# Recognition of a sialidase by a helical minibinder

The target is a sialidase from Saccharospirillaceae, possibly one domain of it: MDILIATRKGLMVYEDTEQGLSLTGRHFLGDPVSNVVVDAAGVWYAALNLGHFGPKMHKSVDRGAHWTEIACPTLPEKPPSSSDSTDWTVKQVWELTAFADEPGHLLAGTNPGAVFETTDGGQSWQLNDAFWQLEQRPGWFGGGFDDSGVHSISIRSDDPSSWSVAVSVGGVWHTDNAGQSWALHCAGMVADYMPEDMVDSEDLQDPHRMVRCLSAPDRCWVQHHCGIFVSDDGGHQWRECQIDGRSSFGFSVVVHPTSPDTAWFVPGIKDESRYPKDGQLCVLRTQDGGQTFERLRSGLPQEDCYDLIYRHALAISQDGQRLVMGSTTGNVWVSDDQGEHWHCLSNHLPPVYAVVIHSVS

The starting binder has 78 residues: STKEQVKTIEFSEKVFEAFKKEYEEGVKKKDKEKLKNIEDKAVEAYYFIKELLGDKGEEVLEKFKILIQKLEAEIEKL

The predicted pose of the binder on its target:
Amino acid sequence: MDILIATRKGLMVYEDTEQGLSLTGRHFLGDPVSNVVVDAAGVWYAALNLGHFGPKMHKSVDRGAHWTEIACPTLPEKPPSSSDSTDWTVKQVWELTAFADEPGHLLAGTNPGAVFETTDGGQSWQLNDAFWQLEQRPGWFGGGFDDSGVHSISIRSDDPSSWSVAVSVGGVWHTDNAGQSWALHCAGMVADYMPEDMVDSEDLQDPHRMVRCLSAPDRCWVQHHCGIFVSDDGGHQWRECQIDGRSSFGFSVVVHPTSPDTAWFVPGIKDESRYPKDGQLCVLRTQDGGQTFERLRSGLPQEDCYDLIYRHALAISQDGQRLVMGSTTGNVWVSDDQGEHWHCLSNHLPPVYAVVIHSVS
Amino acid sequence: STKEQVKTIEFSEKVFEAFKKEYEEGVKKKDKEKLKNIEDKAVEAYYFIKELLGDKGEEVLEKFKILIQKLEAEIEKL
């Protein structure tokens, strides 16, 4: 297994050896890497955020031995007559998603909130114009950056023309026709901090991360600002899962690839705090579709932990056994038993932005 | 401020006005449980807006503080 860790200061790669997981790759040292993805042919794609020099994309066909710069998603010039207050400049590539059976076919989610597609391994990118022209888009806000953005893209395993896209703050959007048209579906989500007449407004929902079960694509999970939500109909309707009668705050979620009722979350104290309650890092796991949760703590810090596991920094392996999480303070933990036991892989990484686990076949 | 900050301020003012309307209705009905619920939500919304705007939200955040103080006073009467 390759464990790819995108950080504030580069891409770090861990590999399984006879002596355990070892750091074998260090790429783009000193440069922020916002995300990474592996395509159907095992090609690695890395998104860099170079500040004043903007976002950049690179790919490697040889597991990081050599990198080639590729095209980066670019918005067109804003029409002079537009009343859109959004700056039409891609600030970062925030989400990368590969089509399972099609090498060089990717979707990218950006800040400001756009969807881009490549079918040629990043030689070119096409803006999804139907998504960009959504009348709601200019009103999206928040998400922890100057511009709201697309942070989750899910392609159904049983229909590669059917995608779900999560925007923070801007809700969950769906297409059944490869992005030719889009519909907003957040029924059942609630923004509890809003006035009564605004709590269920679908375009005001703040999903922090959305995932879909690979083997059961009608099962979706969302970590929302105001709680954990689950769908049984492919993300059209949602219900909250509470822990001890309370909503759970966090940023990350993963679902077991072949067990749709099994999912993991990393809770924290909401709003400006964002660290584990009482300084005790735990992972929430459900195995019954969110009816009950177990707090997994073995091998995790239970005193003075102030780590935050952000949106893309929790990952699960394809066999559903290994979990990896990295924090904004640069700690990394690994479990080989679905979260029952954790061990610390590193205490010295830069802030972790994303984790990807790839099984070398 | 940027154009995005202006939109966020305008949205926050709209949220405040909706809370103010609920407060006035809750006071009229003397509904203690409703007023407690409004207060809890308004406090959470205050901190959410503070995270988004920081110092740029000072004016709308002050309106929220005053409303929360009024809510506490009315709850205590009931």

The site consists mostly of target loops. F141, Y193, M194 and P195 offer nonpolar surface, accompanied by acidic residues such as D147, D192, E196, D197 and D271, and by basic K270 and R274. The binder meets them with helices 1 and 2. Every target residue named here is numbered above 80, and lower numbers belong to the binder.

All structures and changes in binding are predictions, not measurements. Each round mutates the reference, the best design so far.

## Round 1: F19Y and L52H

With F19Y and L52H on the binder, predicted binding is down against the reference. F19 in helix 1 rests on target M194 and P195, and L52 in helix 2 on F141. The variant cannot be placed reliably. Added polarity at two nonpolar contacts is a plausible cause, and neither mutation is kept.

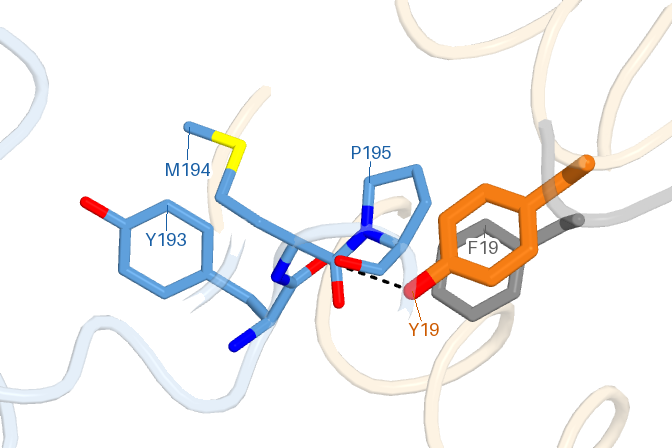
F19Y is shown with target Y193, M194 and P195, the old side chain in gray, the new in orange and the target residues in blue. These views use one predicted model apiece and draw its polar contacts as dashes; the text counts only contacts that most of the models share.

## Round 2: Y47F and L52M

Once Y47F and L52M are introduced, the modelled interaction persists essentially unaltered. In helix 2, Y47 lies against target D271, whereas F47 only grazes D271 and E272. Methionine preserves leucine's contact with F141, suggesting that another flexible, nonpolar side chain can serve there. The reference stands.

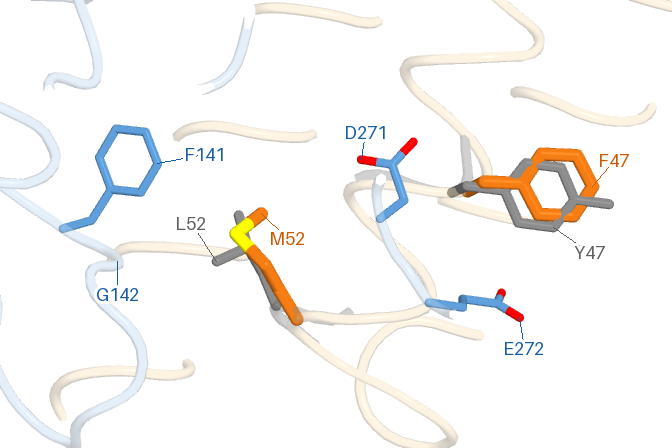
L52M and Y47F are shown with target F141, G142, D271 and E272.

## Round 3: A45S, F48E and E51D

After A45S, F48E and E51D, computed binding moves downward. In the reference's helix 2, A45 brushes target Y193, F48 sits against Y193 and H225, and E51 forms a salt bridge with R274. No dependable complex emerges, and the variant is dropped. A carboxylate probably suits F48's aromatic surroundings poorly, though its effect is not isolated.

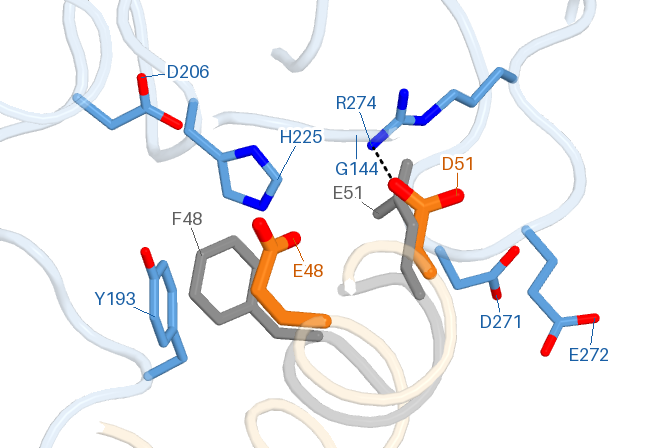
F48E and E51D appear with target Y193, H225, D271 and R274.

## Round 4: F11R, A18Y and E51Q

Relative to the reference, F11R, A18Y and E51Q weaken the predicted association. F11 in helix 1 nestles among target F141, M194 and L204, A18 touches P195, and E51 pairs with R274. The variant's placement is uncertain, but arginine would bring charge into a hydrophobic cluster and glutamine would forfeit an ion pair. None is retained.

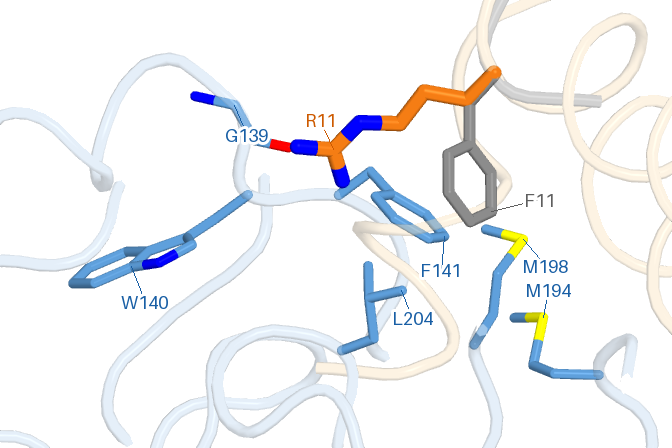
F11R, laid onto the earlier design's pose, is shown with target F141, M194, M198 and L204.

## Round 5: K50I and L52R

With K50I and L52R in helix 2, expected binding is down. K50 makes only marginal contact with target E272, while L52 leans on F141. The variant has no well-defined bound arrangement and is discarded. As in round 1, a polar replacement for leucine may be responsible, but a second mutation clouds the reading.

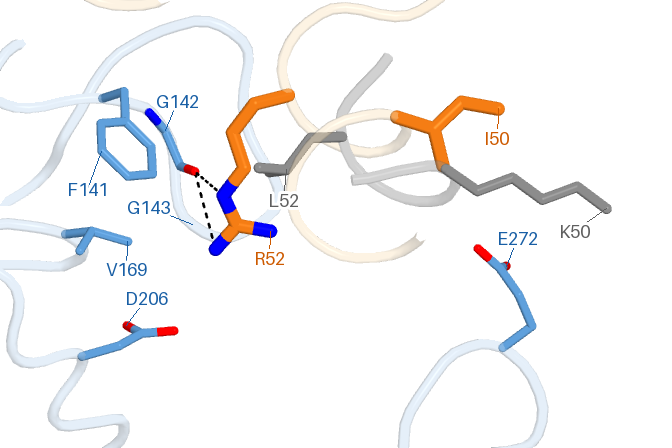
L52R and K50I appear with target F141, G142, D206 and E272.

## Round 6: E4K and K41R

Once E4K and K41R are introduced, the predicted interaction strengthens. E4 in helix 1 holds a negative charge near target D147; lysine removes that likely repulsion and hydrogen-bonds to the W140 backbone. In helix 2, K41 only skims the target, whereas R41 settles against D192 and Y193 and hydrogen-bonds to the M194 backbone. Either could contribute, and both enter the reference.

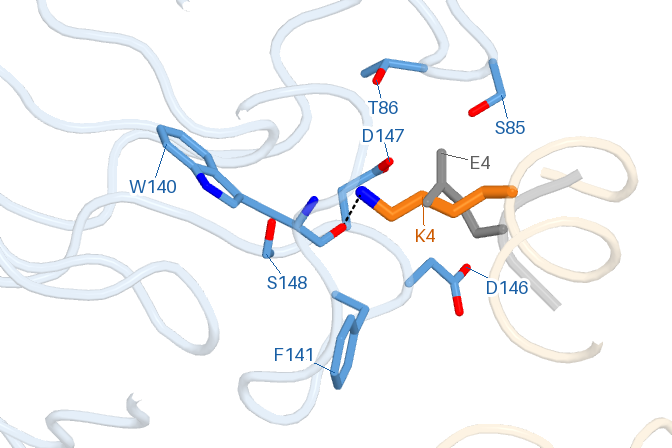
E4K is shown with target S85, W140, D146 and D147.

## Round 7: A18K and E51D

Modelled binding moves upward after A18K and E51D. Alanine in helix 1 reaches only target P195. The longer lysine also lies along D197 and M198 and forms a salt bridge with D197, while D51 retains the bridge to R274 despite its shorter reach. The new contacts point to K18 without proving its role. Both mutations are carried forward.

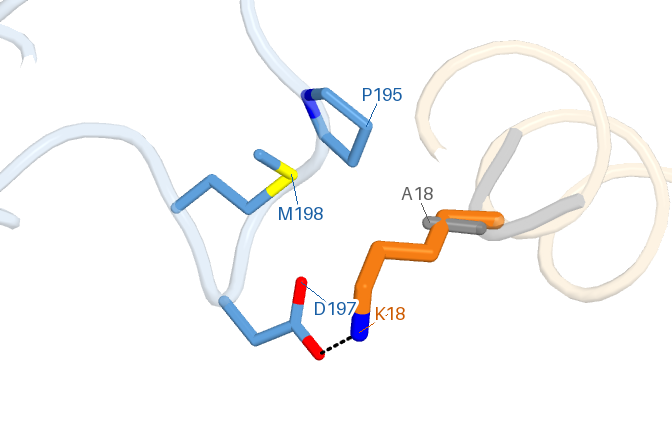
A18K is shown with target P195, D197 and M198.

## Round 8: K3Q and L52Y

Relative to the reference, K3Q and L52Y weaken the computed association. K3, early in helix 1, rests on target S85, but glutamine finds no lasting partner. Y52 still meets F141. The cost may lie in the lost S85 contact or in tyrosine's bulk and hydroxyl, and the pair is set aside.

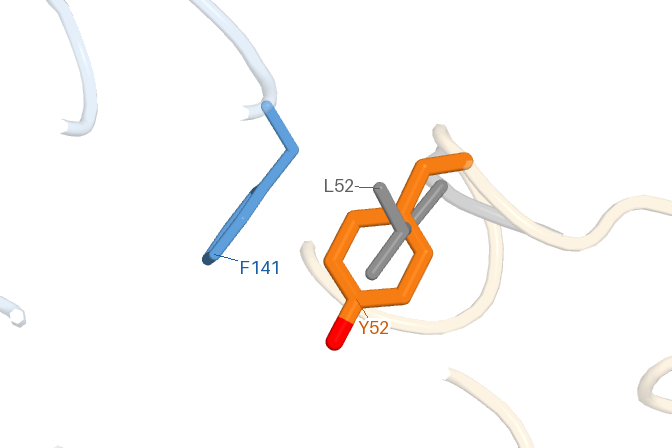
L52Y is shown with target F141, the old binder laid onto the new pose.

## Round 9: F48H

With F48H on the binder, predicted binding is down. Phenylalanine spans target F141 and Y193. Histidine keeps Y193 and hydrogen-bonds to it, but loses F141. Neither that bond nor a new salt bridge from binder K4 to target D147 compensates, which suggests that a nonpolar ring matters more here. F48 stays.

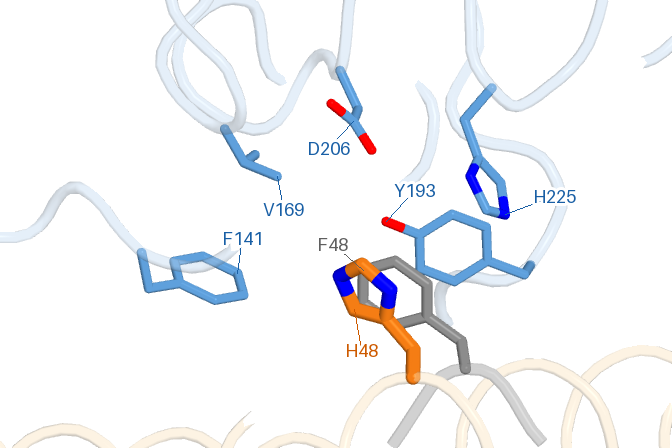
F48H appears with target F141, Y193, D206 and H225.

## Round 10: K4E

Once K4E is introduced, the modelled interaction weakens. The reversion removes hydrogen bonds to the target backbone at P138 and W140 and returns a carboxylate to the vicinity of D147. Contacts gained elsewhere, including a bond from binder K7 to P138, do not offset this. Tested alone, lysine is favored over glutamate, and it remains.

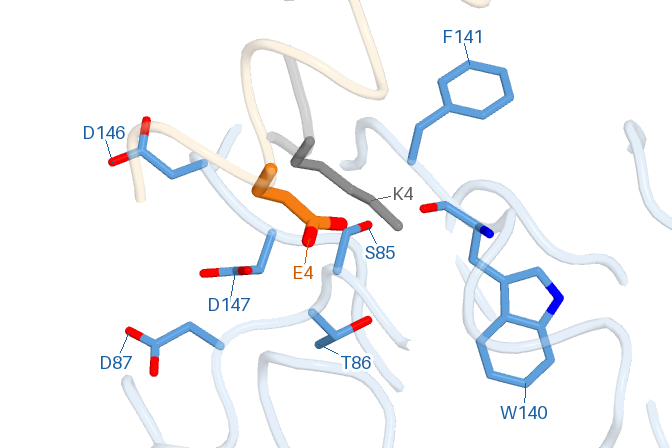
K4E is shown with target W140, D146 and D147.

## Round 11: R41Q and F48Y

After R41Q and F48Y, expected binding moves downward. Q41 touches target E196 but lacks arginine's contact with Y193 and its bond to the M194 backbone. Y48 meets Y193 and H225 and hydrogen-bonds to D206, yet loses F141, as histidine does. Contacts also shift along helix 1, where K4 releases target W140. Any of these losses could matter, and the reference is unchanged.

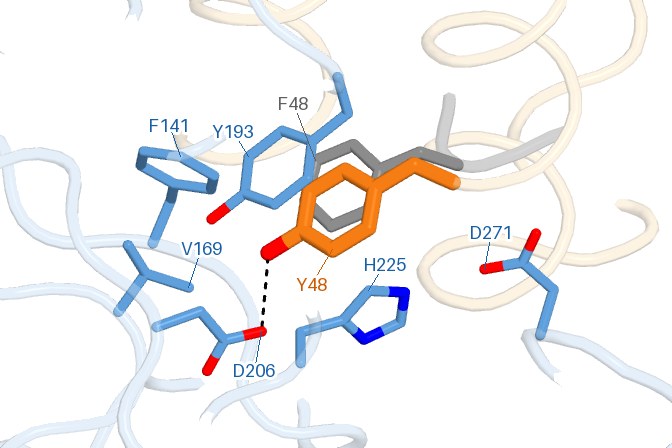
F48Y appears with target F141, Y193, D206 and H225.

## Round 12: K4R and R41K

Relative to the reference, K4R and R41K weaken the predicted association. R4 gains a salt bridge with target D147 and keeps the backbone bond to W140, but not to P138. K41 pairs with E196 while giving up Y193 and the M194 backbone. Since charge is conserved, side-chain shape and backbone bonding seem to outweigh the added ion pairs. Neither mutation is kept.

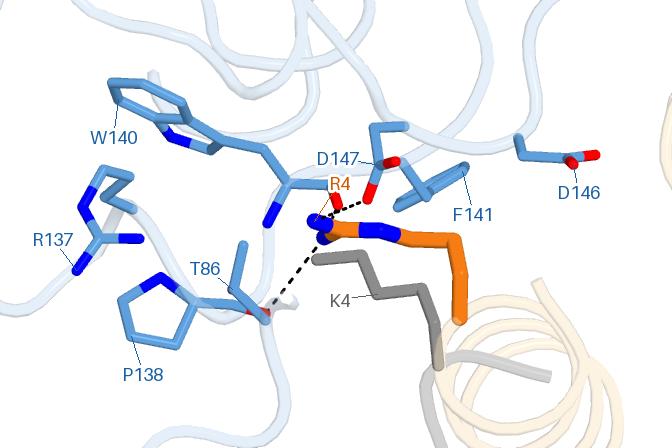
K4R is shown with target P138, W140 and D147.

## Round 13: E44N

With E44N on the binder, computed binding is sharply up. E44 in helix 2 forms a salt bridge with target K270, but also lies near acidic D192 and D271. Neutral asparagine hydrogen-bonds to K270 and the D192 backbone while staying against Y193. The amide, both donor and acceptor, probably relieves repulsion without abandoning the lysine. Some packing is lost along helix 1 and some gained along helix 2. N44 joins the reference.

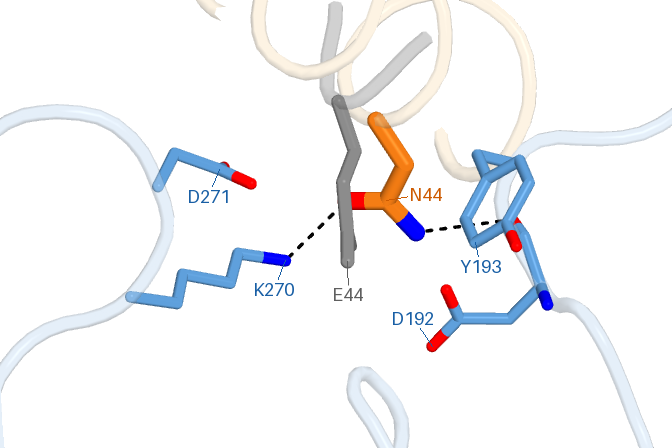
E44N is shown with target D192, Y193, K270 and D271.

## Round 14: F11Y and F48Q

Once F11Y and F48Q are introduced, the predicted interaction weakens greatly. In the reference, F11 contacts target F141, M194, M198 and L204, and F48 contacts F141, Y193 and H225. The variant yields no trustworthy geometry and is rejected. Making both side chains more polar probably undermines the hydrophobic center of the interface, though their shares are unknown.

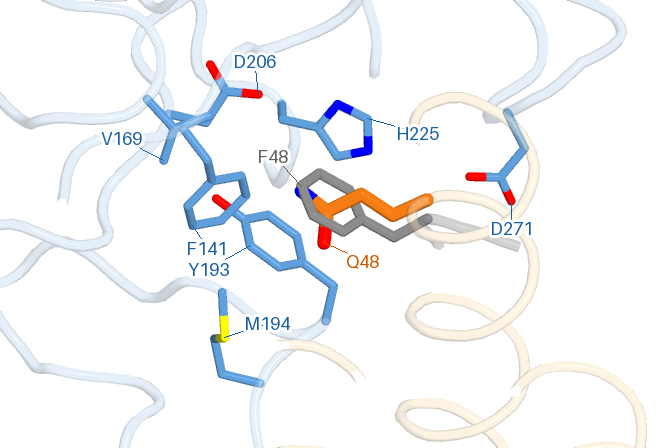
F48Q appears with target F141, Y193 and H225.

## Round 15: K7Q, K34M and A45D

Modelled binding moves steeply downward after K7Q, K34M and A45D. K7 in helix 1 rests on target S85, while K34 and A45 in helix 2 lightly touch E196 and Y193, respectively. Without a reliable structure, the cause is conjectural: aspartate may crowd Y193, and all three mutations make the binder more negative against an acidic site. The reference stands.

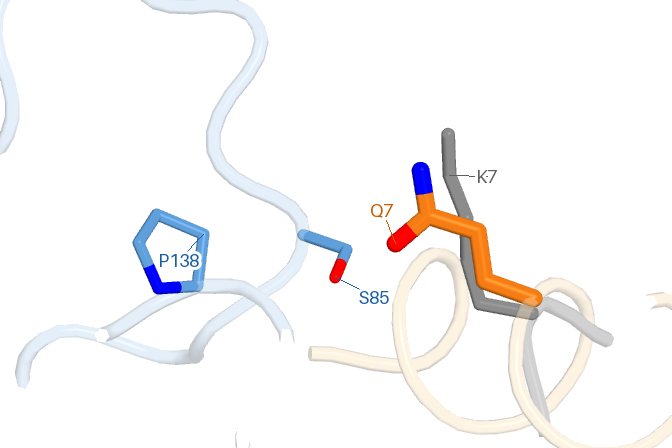
K7Q, laid onto the earlier design's pose, is shown with target S85 and P138.

## Round 16: K3A, K7F and D40K

Relative to the reference, K3A, K7F and D40K strengthen the predicted association. A3 keeps the contact with target S85. Position 7 trades S85 for G139, whose lack of a side chain may let the ring approach the backbone, and binder K4 gains a hydrogen bond to S85. Position 40 in helix 2 has no persistent contact before or after, so contacts cannot explain any effect there. All three are adopted, with the credit unresolved.

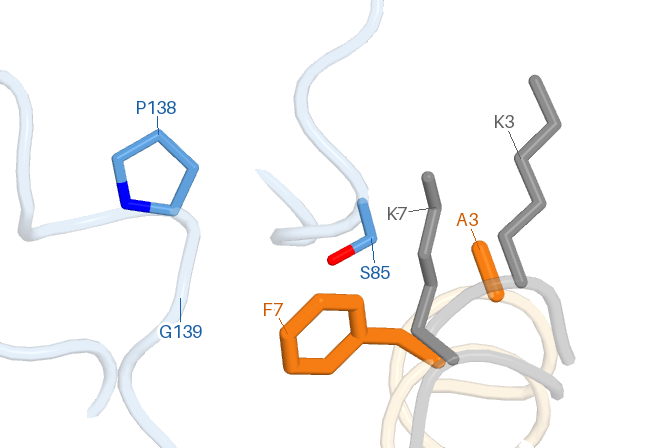
K7F and K3A are shown with target S85, P138 and G139.

## The resulting design

The best design carries K3A, E4K, K7F, A18K, D40K, K41R, E44N and E51D. Its interface is modelled with confidence, and it is predicted to bind far better than the starting binder.

Its sequence is: STAKQVFTIEFSEKVFEKFKKEYEEGVKKKDKEKLKNIEKRAVNAYYFIKDLLGDKGEEVLEKFKILIQKLEAEIEKL

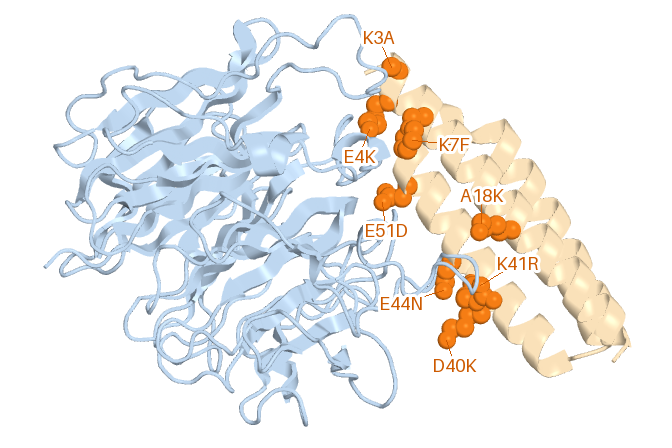
The final complex shows the target in pale blue and the binder in pale orange, with side chains that differ from the start as orange spheres.

## What this target wants from a binder

The predictions favor a nonpolar center, with binder F11 and F48 both against target F141, V15 and F19 on P195, and leucine or perhaps methionine at 52. Variants with more polar residues at 11, 19, 48 or 52 all fare worse, although only F48H is tested alone.

Around that center, they favor hydrogen-bond donors that reach the target's loop backbone: lysine at 4, arginine at 41 and, most clearly, asparagine at 44. Binder K18 paired with target D197, D51 paired with R274, and F7 against G139 also belong to favored combinations.

The models argue against acidic side chains at 4 and 44, near the target's own carboxylates, and against giving up aromatic packing or backbone bonds merely to add a polar contact. A salt bridge here is best judged together with the charges around it.